The surface that the starting nanobody covered on this bacterial DUF4145 domain-containing protein was made of a few helix ends and the loops leaving them. It combined a hydrophobic patch, an acidic side chain on one flank and a basic one near the C-terminus. All structures and binding effects described here are model predictions, and experiments might show something different.

Target: MLDGITMERRAQIDVVSDFLSQAERLLSTKNVHPAAPTVIIGASLEEFLRNWIEEVGLSLGNKKLSLDAYATILREAELIAKQDIKDITSWSGLRNHAAHGEWGEVQDKQRINLMLEGVNLFMRKYGGRNS

Starting nanobody: EVQLLESGGGLVQPGGSLRLSCAASGRPVDELRMAWFRQAPGKERELVSEILRSGSTKYADSVKGRFTISRDNSKNTLYLQMNSLKPEDTAVYYCNAVDINDRGVGTYWGQGTLVTVSS

Modelled complex:
């Protein structure tokens, strides 16, 4: 409780982690196009960033609700590094391809597995502390 | 772990001034993103001012030009100088810190200090 993360955010991180586990399973499934796990990974990252912004009291403003907008808010508050912006922008591009039916851009399962690993590492870095 | 203790609240007349303090322990204040929030009765908690790890500051429009956030690294303390106070500034003021290090992210809140602006 006193480790610096709210009970509400911890519960939401658990839900997002479960979704990422589902995405990992889908990537290992023979007859599933990688676009499906890509969308799940992107949505999971969106939920993670939105909850973080709300927990720290930053305003979402009138900006559209997107990975890039959330990353910009967090970067302007200096809560994430410049390299994190580059990573999120890359992952946002993959999610957008998958969501917009541009599945040729997300056919490479190795590339989507790297996205999943990167998002997992990002969430471990920013998700909360193990004391 | 970061602990935060606010002080300096009280009753003041419109046009008056107060300085809030937030004594931090556990981490240097210049390694934290720190902020003041306030919550008036019946309203949601709102960001008043923040100071980033770089030292850059930001203010809510309602307090710009009247409030000044600062930190004193030698006393490990965050301050909010509140000038030209108005009745609408009446609220419980909370100190907030976000600590990002190689072990992850911690978010910490003080218990609050009451500011009442009334004639």
């Amino acid at each position: 409780m006193l480790d610096g993360i709210t009970m509400e955010r911890r519960a939401q991180i658990d839900v997002v982690s479960d979704f990422l586990s589902q995405a990992e399973r889908l990537l290992s499934t023979k007859n599933v196009h990688p676009a499906a796990p890509t969308v799940i990974i992107g949505a999971s990252l969106e939920e993670f960033l939105r909850n973080w912004i709300e927990e720290v009291g930053l305003s979402l403003g009138n900006k559209k609700l997107s990975l890039d907008a959330y990353a910009t808010i967090l970067r302007e508050a200096e809560l994430i590094a410049k390299q994190d912006i580059k990573d999120i922008t890359s992952w946002s591009g993959l999610r957008n391809h998958a969501a917009h039916g541009e599945w040729g851009e997300v056919q490479d399962k190795q590339r989507i597995n790297l996205m999943l690993e990167g998002v997992n590492l990002f969430m471990r870095k920013y998700g909360g502390r193990n004391s | 772990e970061v602990q935060l203790l606010e002080s300096g609240g009280g009753l003041v007349q419109p046009g008056g001034s107060l300085r809030l303090s937030c004594a931090a322990s556990g981490r240097p204040v210049d390694e934290l993103r720190m902020a003041w929030f306030r919550q008036a009765p019946g309203k949601e908690r709102e960001l008043v001012s923040e100071i980033l790890r770089s030292g850059s500051t930001k203010y809510a429009d309602s307090v710009k030009g009247r409030f000044t956030i600062s930190r004193d690294n030698s006393k490990n303390t965050l301050y909010l100088q509140m000038n030209s106070l108005k009745p609408e500034d009446t609220a419980v003021y909370y100190c907030n810190a976000v600590d990002i290090n190689d072990r992850g992210v911690g978010t910490y809140w003080g218990q609050g200090t009451l500011v009442t602006v009334s004639s």

Residues are numbered sequentially along each chain, not by an antibody scheme. At the outset, the binder's CDR3 laid Val98, Ile100 and Val105 over the target's Trp52, Val56, Leu79 and Tyr126, while its Asp99 formed a salt bridge with target Arg129. CDR2 met the target's Ala77 and Glu78, and Arg33 of CDR1 hydrogen-bonded to the backbone of target Val56. Every substitution below was made in the binder, on the running best of the time.

The first round combined Leu52 to Thr, Asp102 to Gly and Val105 to Thr, which in silico lowered affinity for the target. Leu52 had rested against target Ala77 and Glu78, Val105 against target Trp52 and Tyr126, and Asp102 had made no consistent contact. The variant could not be placed reliably, so the loss could not be traced to any one substitution, and the starting design stayed.

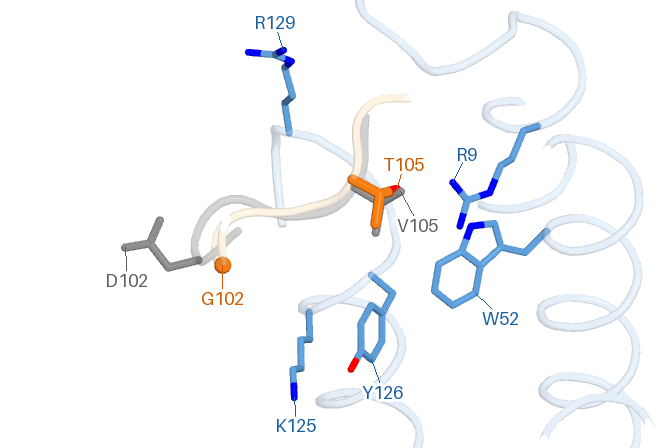
Val105 to Thr and Asp102 to Gly, with target Trp52, Lys125, Tyr126 and Arg129; in the close-ups, old side chains are gray, new ones orange and target residues blue. Only one of the repeated predictions is pictured each time, with dashes for its possible hydrogen bonds; the discussion ignores those that don't recur across predictions.

Round two changed Ile100 to Trp, and predicted affinity fell far below that of the running best. The isoleucine had sat against target Leu79 and Tyr126, whereas the tryptophan variant had no dependable binding mode. An indole is also hydrophobic but much larger, and it probably exceeded the room available.

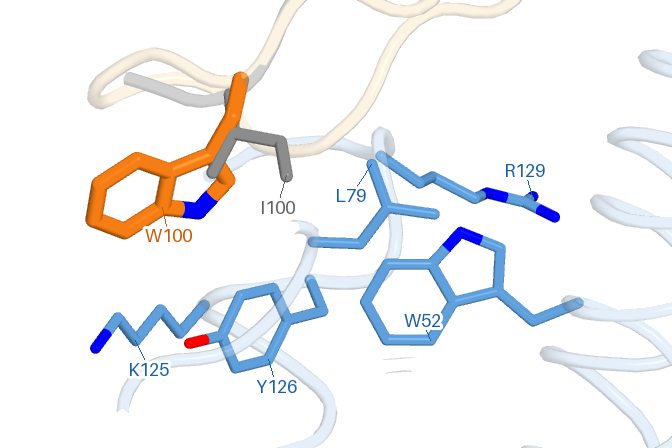
Ile100 to Trp, with target Trp52, Leu79 and Tyr126.

With Leu52 to Ile in round three, modelled recognition of the target was much poorer. The leucine's contact with target Ala77 and Glu78 gave way to an uncertain placement of the whole binder. These side chains are isomers, so shape presumably mattered, though the contacts did not show how.

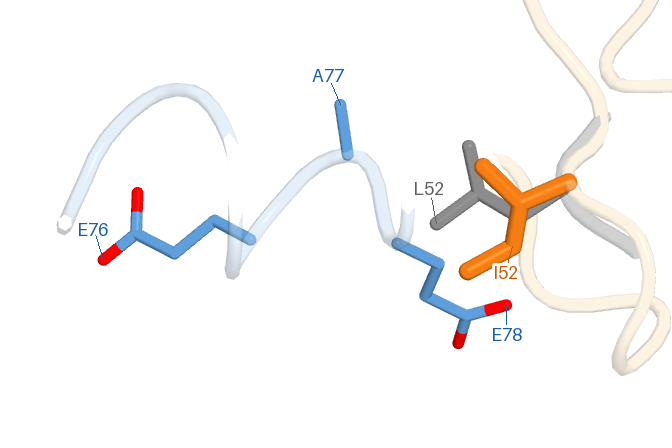
Leu52 to Ile, laid onto the earlier design's pose, with target Glu76, Ala77 and Glu78.

Round four paired Ile100 to Val with Val105 to Thr, for no predicted gain or loss. The shorter Val100 still reached target Tyr126 but no longer Leu79. Thr105 kept the contacts with target Trp52 and Tyr126 and added a backbone hydrogen bond to Arg129, and the binder's Arg103 no longer lay near that like charge. Small gains and losses may have cancelled, and neither substitution was retained.

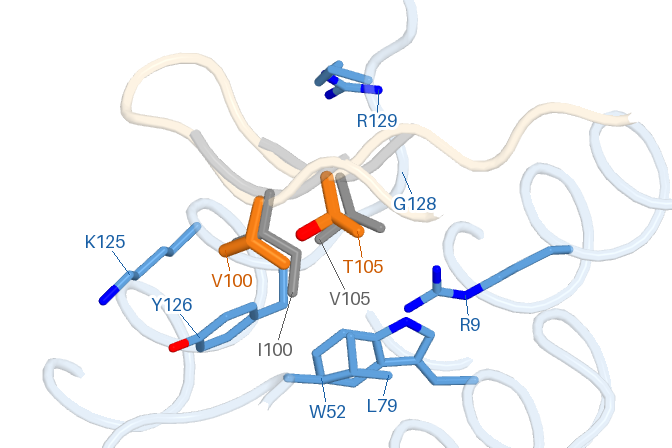
Val105 to Thr and Ile100 to Val, with target Trp52, Leu79, Tyr126 and Arg129.

In round five, Ile100 to Tyr and Tyr108 to Arg were computed to weaken binding greatly, and no convincing complex emerged. Either could have been responsible. One put another aromatic ring where isoleucine had fitted against target Leu79 and Tyr126, and the other replaced a hydrogen-bonding partner of target Arg129 with a positive charge.

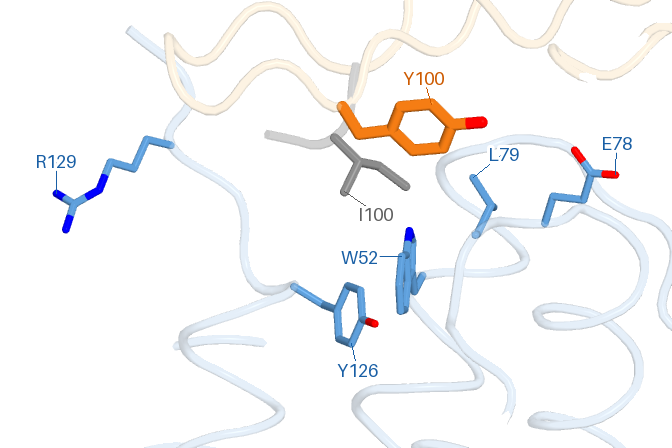
Ile100 to Tyr, with target Trp52, Leu79, Tyr126 and Arg129.

Round six introduced Asn101 to Asp, Val105 to Thr and Thr107 to Leu, and predicted affinity improved on the running best. Asn101 had only grazed target Arg129, but the aspartate formed a salt bridge with it. Thr105 lost contact with target Trp52, stayed against Tyr126 and hydrogen-bonded to its backbone, and made backbone-to-backbone bonds with Gly127 and Arg129. Leu107 settled against target Gly4 and Glu55, where threonine had only brushed Glu55 and Val56. Each was a plausible contributor, and all three were carried forward.

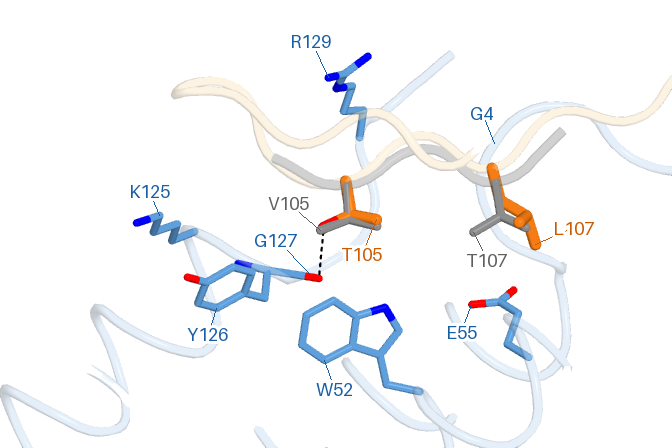
Val105 to Thr and Thr107 to Leu, with target Gly4, Glu55, Tyr126, Gly127 and Arg129.

In the round-seven variant, carrying Ser54 to Leu, Ile100 to Ala and Gly104 to Ala, predicted recognition was far poorer, and the binder's position was unresolved. Leucine lacked the hydroxyl with which Ser54 had bonded to target Glu78, and Ala100 offered little to cover target Leu79 and Tyr126. Ala104 added a methyl group where the backbone had bonded to target Arg129. These liabilities could not be separated.

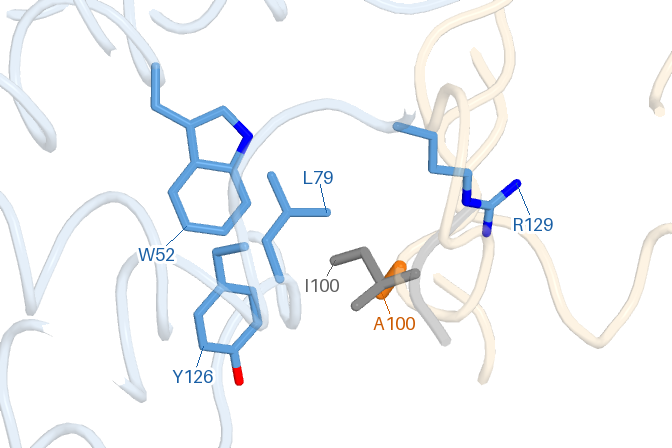
Ile100 to Ala, laid onto the earlier design's pose, with target Trp52, Leu79 and Tyr126.

Round eight tried Glu50 to Ser, Leu52 to Phe and Asp101 to Ala, and the variant was dropped as a much weaker predicted binder. Glu50 had been only marginally in contact with target Leu58. Likelier culprits were the ring introduced beside target Ala77 and Glu78 and the removal of a partner for target Arg129, but without a trustworthy complex this remained a guess.

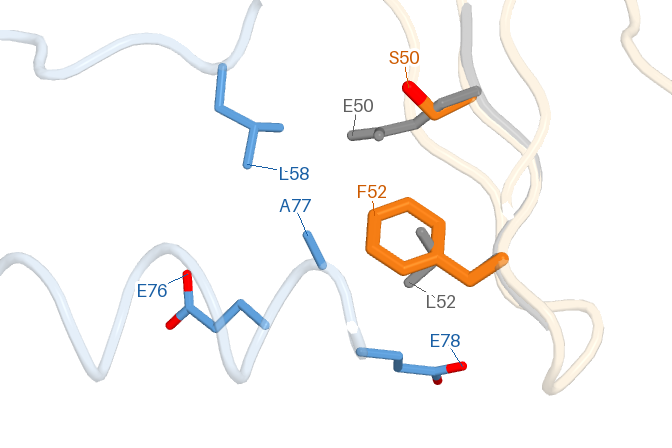
Leu52 to Phe and Glu50 to Ser, laid onto the earlier design's pose, with target Leu58, Ala77 and Glu78.

In round nine, Leu52 to Thr with Asp101 to Asn left affinity about unchanged in silico. Thr52 kept the contact with target Ala77 and Glu78 and added a hydrogen bond to Glu78, while Asn101 gave up the salt bridge and only skimmed target Lys125 and Arg129. Elsewhere, the binder's Thr105 gained a backbone bond to target Lys125, and its Lys58 lost a bond to the backbone of target Glu76. The running best stood.

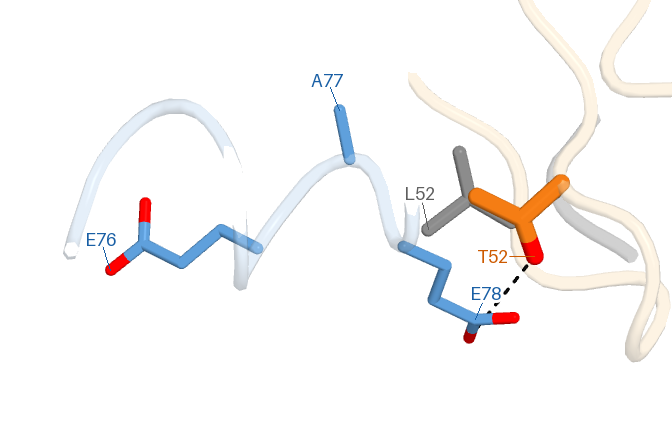
Leu52 to Thr, with target Glu76, Ala77 and Glu78.

Round ten brought Arg33 to Phe, Ile100 to Met and Asp101 to Glu, with a steep decline in predicted affinity and no credible docking. Phenylalanine could not reproduce the hydrogen bond from Arg33 to the backbone of target Val56. Methionine stayed hydrophobic and glutamate acidic, but their extra length may have suited target Leu79, Tyr126 and Arg129 less well.

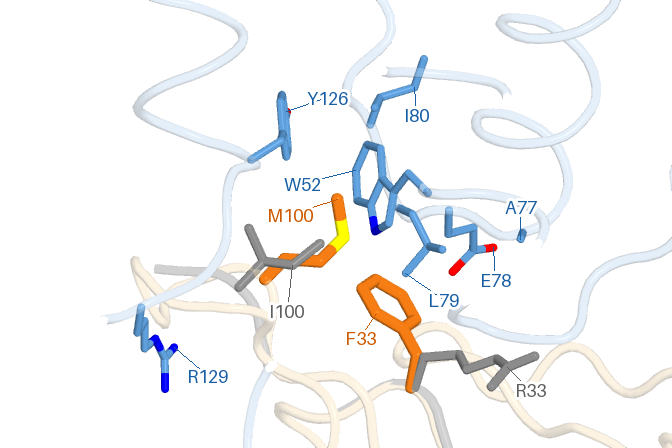
Ile100 to Met and Arg33 to Phe, laid onto the earlier design's pose, with target Trp52, Leu79 and Tyr126.

With Gly104 to Ile and Leu107 to Ile in round eleven, modelled recognition was poorer. The glycine backbone had bonded to target Arg129, and Leu107 had lain against target Gly4 and Glu55. Branching close to the backbone could have disturbed either site, but the variant's placement was too uncertain to say which.

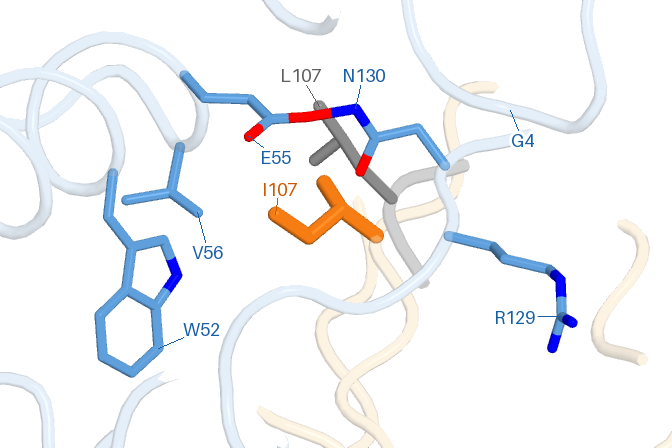
Leu107 to Ile, with target Gly4, Glu55 and Val56.

The Asp101 to Tyr variant of round twelve was discarded, since it was predicted to bind far worse. A large neutral ring had replaced the carboxylate paired with target Arg129, and no reliable complex was found. Neutral asparagine had been tolerated alongside Thr52, so bulk may have mattered more than the lost charge.

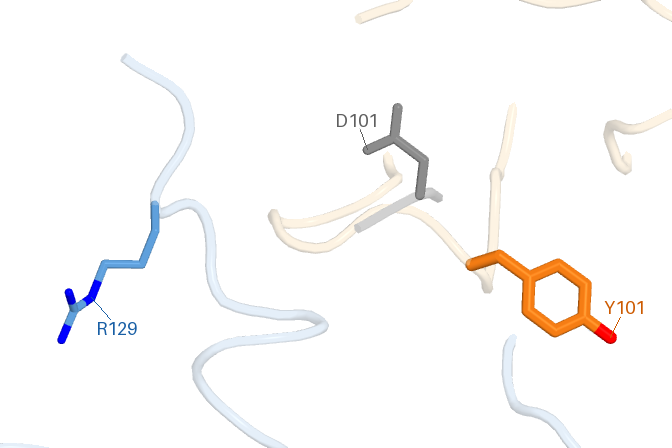
Asp101 to Tyr, with target Arg129.

Round thirteen combined Arg53 to Lys and Asp102 to Gly, which raised computed affinity. Lys53 only brushed target Glu78, giving up the arginine's hydrogen bond to that backbone. Gly102 came lightly against target Lys125, where the aspartate had made no lasting contact, and the binder's Gly104 gained a backbone-to-backbone bond with Lys125. A more flexible CDR3 may have fitted the helix end better, although neither substitution was isolated. Both were kept.

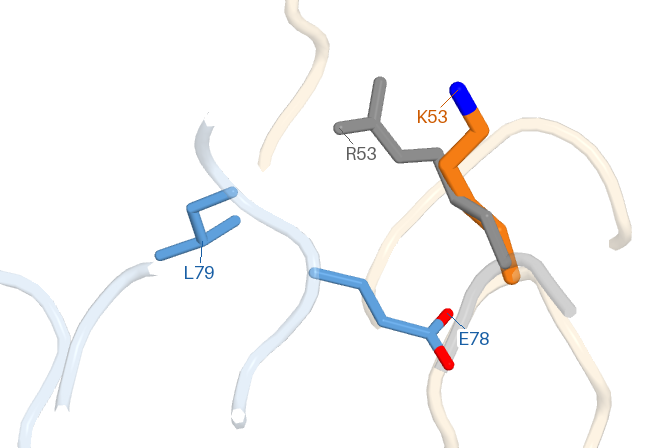
Arg53 to Lys, with target Glu78 and Leu79.

Round fourteen tested Leu52 to Thr alone, and predicted affinity did not depart appreciably from the running best. Threonine again preserved the contact with target Ala77 and Glu78 and hydrogen-bonded to Glu78, while the binder's Lys58 gained a salt bridge with target Glu76. The new polar contacts perhaps only repaid the loss of hydrophobic surface, and leucine stayed. This also suggested that the Asp101 salt bridge removed in round nine was worth little by itself.

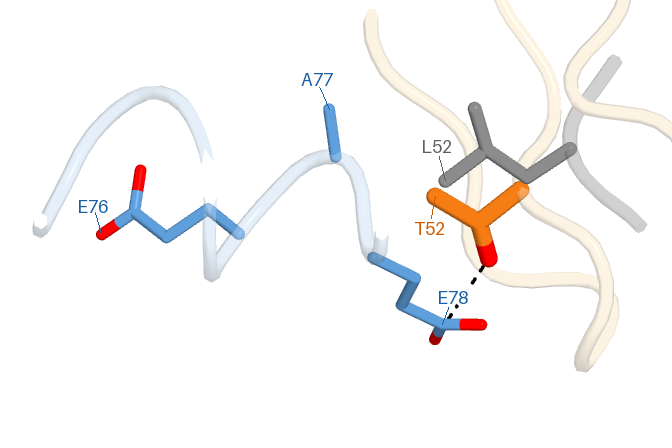
Leu52 to Thr, with target Glu76, Ala77 and Glu78.

In round fifteen, the Ser56 to Lys variant was predicted to recognize the target better, and it became the running best. Neither side chain at this CDR2 position engaged the target consistently, so the contacts did not explain the gain. Longer-range attraction to the target's Glu76 and Glu78 was one possibility.

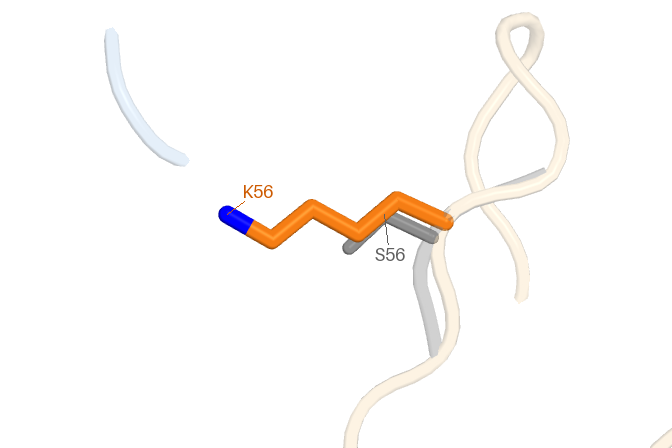
Ser56 to Lys, with no target residue close enough to be drawn.

The Gly104 to Leu variant of round sixteen was set aside as a far weaker binder in the model. Glycine had made backbone hydrogen bonds to target Lys125 and Arg129, whereas leucine merely skirted Arg124 and Lys125. The binder's Asp99 also lost its salt bridge and backbone bond to target Arg129, and Ile100 left target Tyr126. New contacts from Lys53 to target Glu78 and from Val98 to target Leu79 did not compensate. The loop apparently needed glycine here, which fitted the losses in the variants containing Ala104 and Ile104.

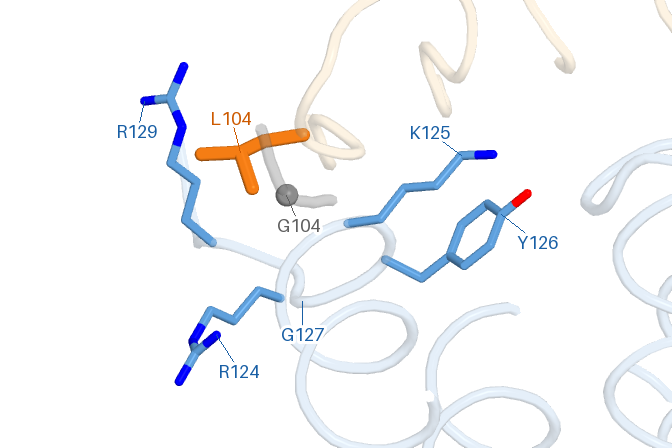
Gly104 to Leu, with target Arg124, Lys125, Tyr126 and Arg129.

In round seventeen, Val98 to Tyr, Ile100 to Val and Gly102 to Leu sharply lowered affinity in silico. Tyr98 kept the contact with target Val56, reached Leu79 and hydrogen-bonded to Trp52, but the binder shifted. Position 100, which had touched target Trp52, Leu79 and Tyr126, retained only Leu79, and Leu102 lost the light contact with target Lys125. The binder's Asp99 and Asp101 both parted from target Arg129. Added bulk at 98 or 102 probably displaced the loop, since Val100 had been tolerated earlier.

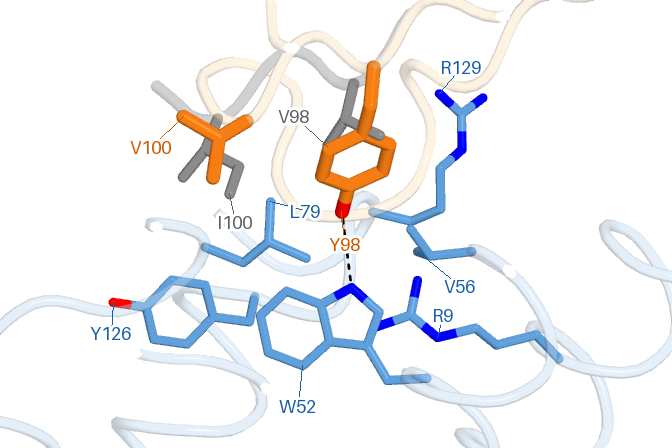
Val98 to Tyr and Ile100 to Val, with target Trp52, Val56, Leu79 and Tyr126.

Round eighteen combined Glu50 to Met, Leu52 to Thr and Ile100 to Val, and predicted affinity rose above the running best. Met50 lay against target Ala77, where the glutamate had only grazed target Leu58. Thr52 added its hydrogen bond to target Glu78, and Val100 held on to target Trp52, Leu79 and Tyr126. The binder also gained a backbone bond from Lys53 to target Glu78, a salt bridge from Lys58 to target Glu76 and contact between Val98 and target Leu79. Exchanging an acid for a hydrophobic side chain near an acidic patch was an appealing explanation, but Met50 was never tested alone. All three were kept.

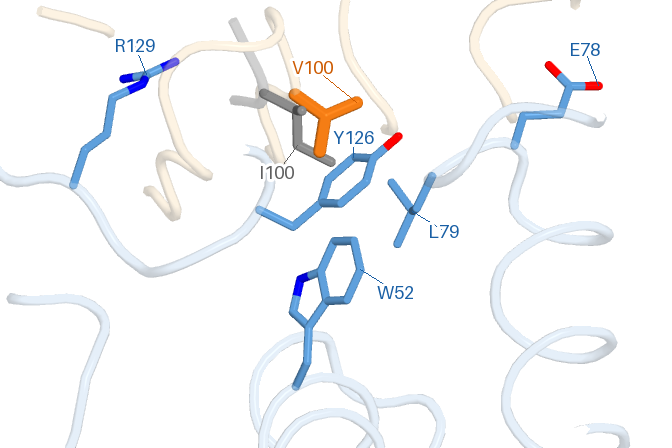
Ile100 to Val, with target Trp52, Leu79 and Tyr126.

That variant was the best overall, predicted to bind far better than the start, though with only moderate confidence in its interface. It carried Met50, Thr52, Lys53 and Lys56 in CDR2, and Val100, Asp101, Gly102, Thr105 and Leu107 in CDR3.

Final nanobody: EVQLLESGGGLVQPGGSLRLSCAASGRPVDELRMAWFRQAPGKERELVSMITKSGKTKYADSVKGRFTISRDNSKNTLYLQMNSLKPEDTAVYYCNAVDVDGRGTGLYWGQGTLVTVSS

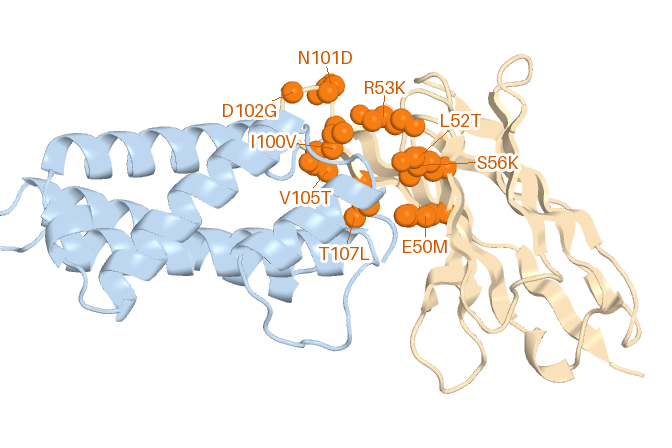
The whole final complex, with the target pale blue, the binder pale orange and the side chains that differ from the start as orange spheres.

Taken together, the predictions favored compact aliphatic side chains over the target's Trp52, Val56, Leu79 and Tyr126, with valine at binder position 98 and isoleucine or valine at 100. Along the target's Lys125 to Arg129, they favored a close-fitting CDR3 backbone, with glycine at 104, probably glycine at 102, and threonine at 105. Target Arg129 was held by the binder's Asp99 and Tyr108, with Asp101 a less essential partner. Around the target's Glu76 to Glu78, the favored CDR2 offered hydrophobic contact at 50, leucine or threonine at 52, a hydroxyl at 54 and positive charge nearby, at 56 and 58.

The clearest things to avoid, each a large predicted loss on its own, were binder Ile52, Trp100, Tyr101 and Leu104. More generally, the predictions went against extra bulk at positions 98 to 104, even where it made new contacts, and against changes that pulled the binder's Asp99 away from target Arg129.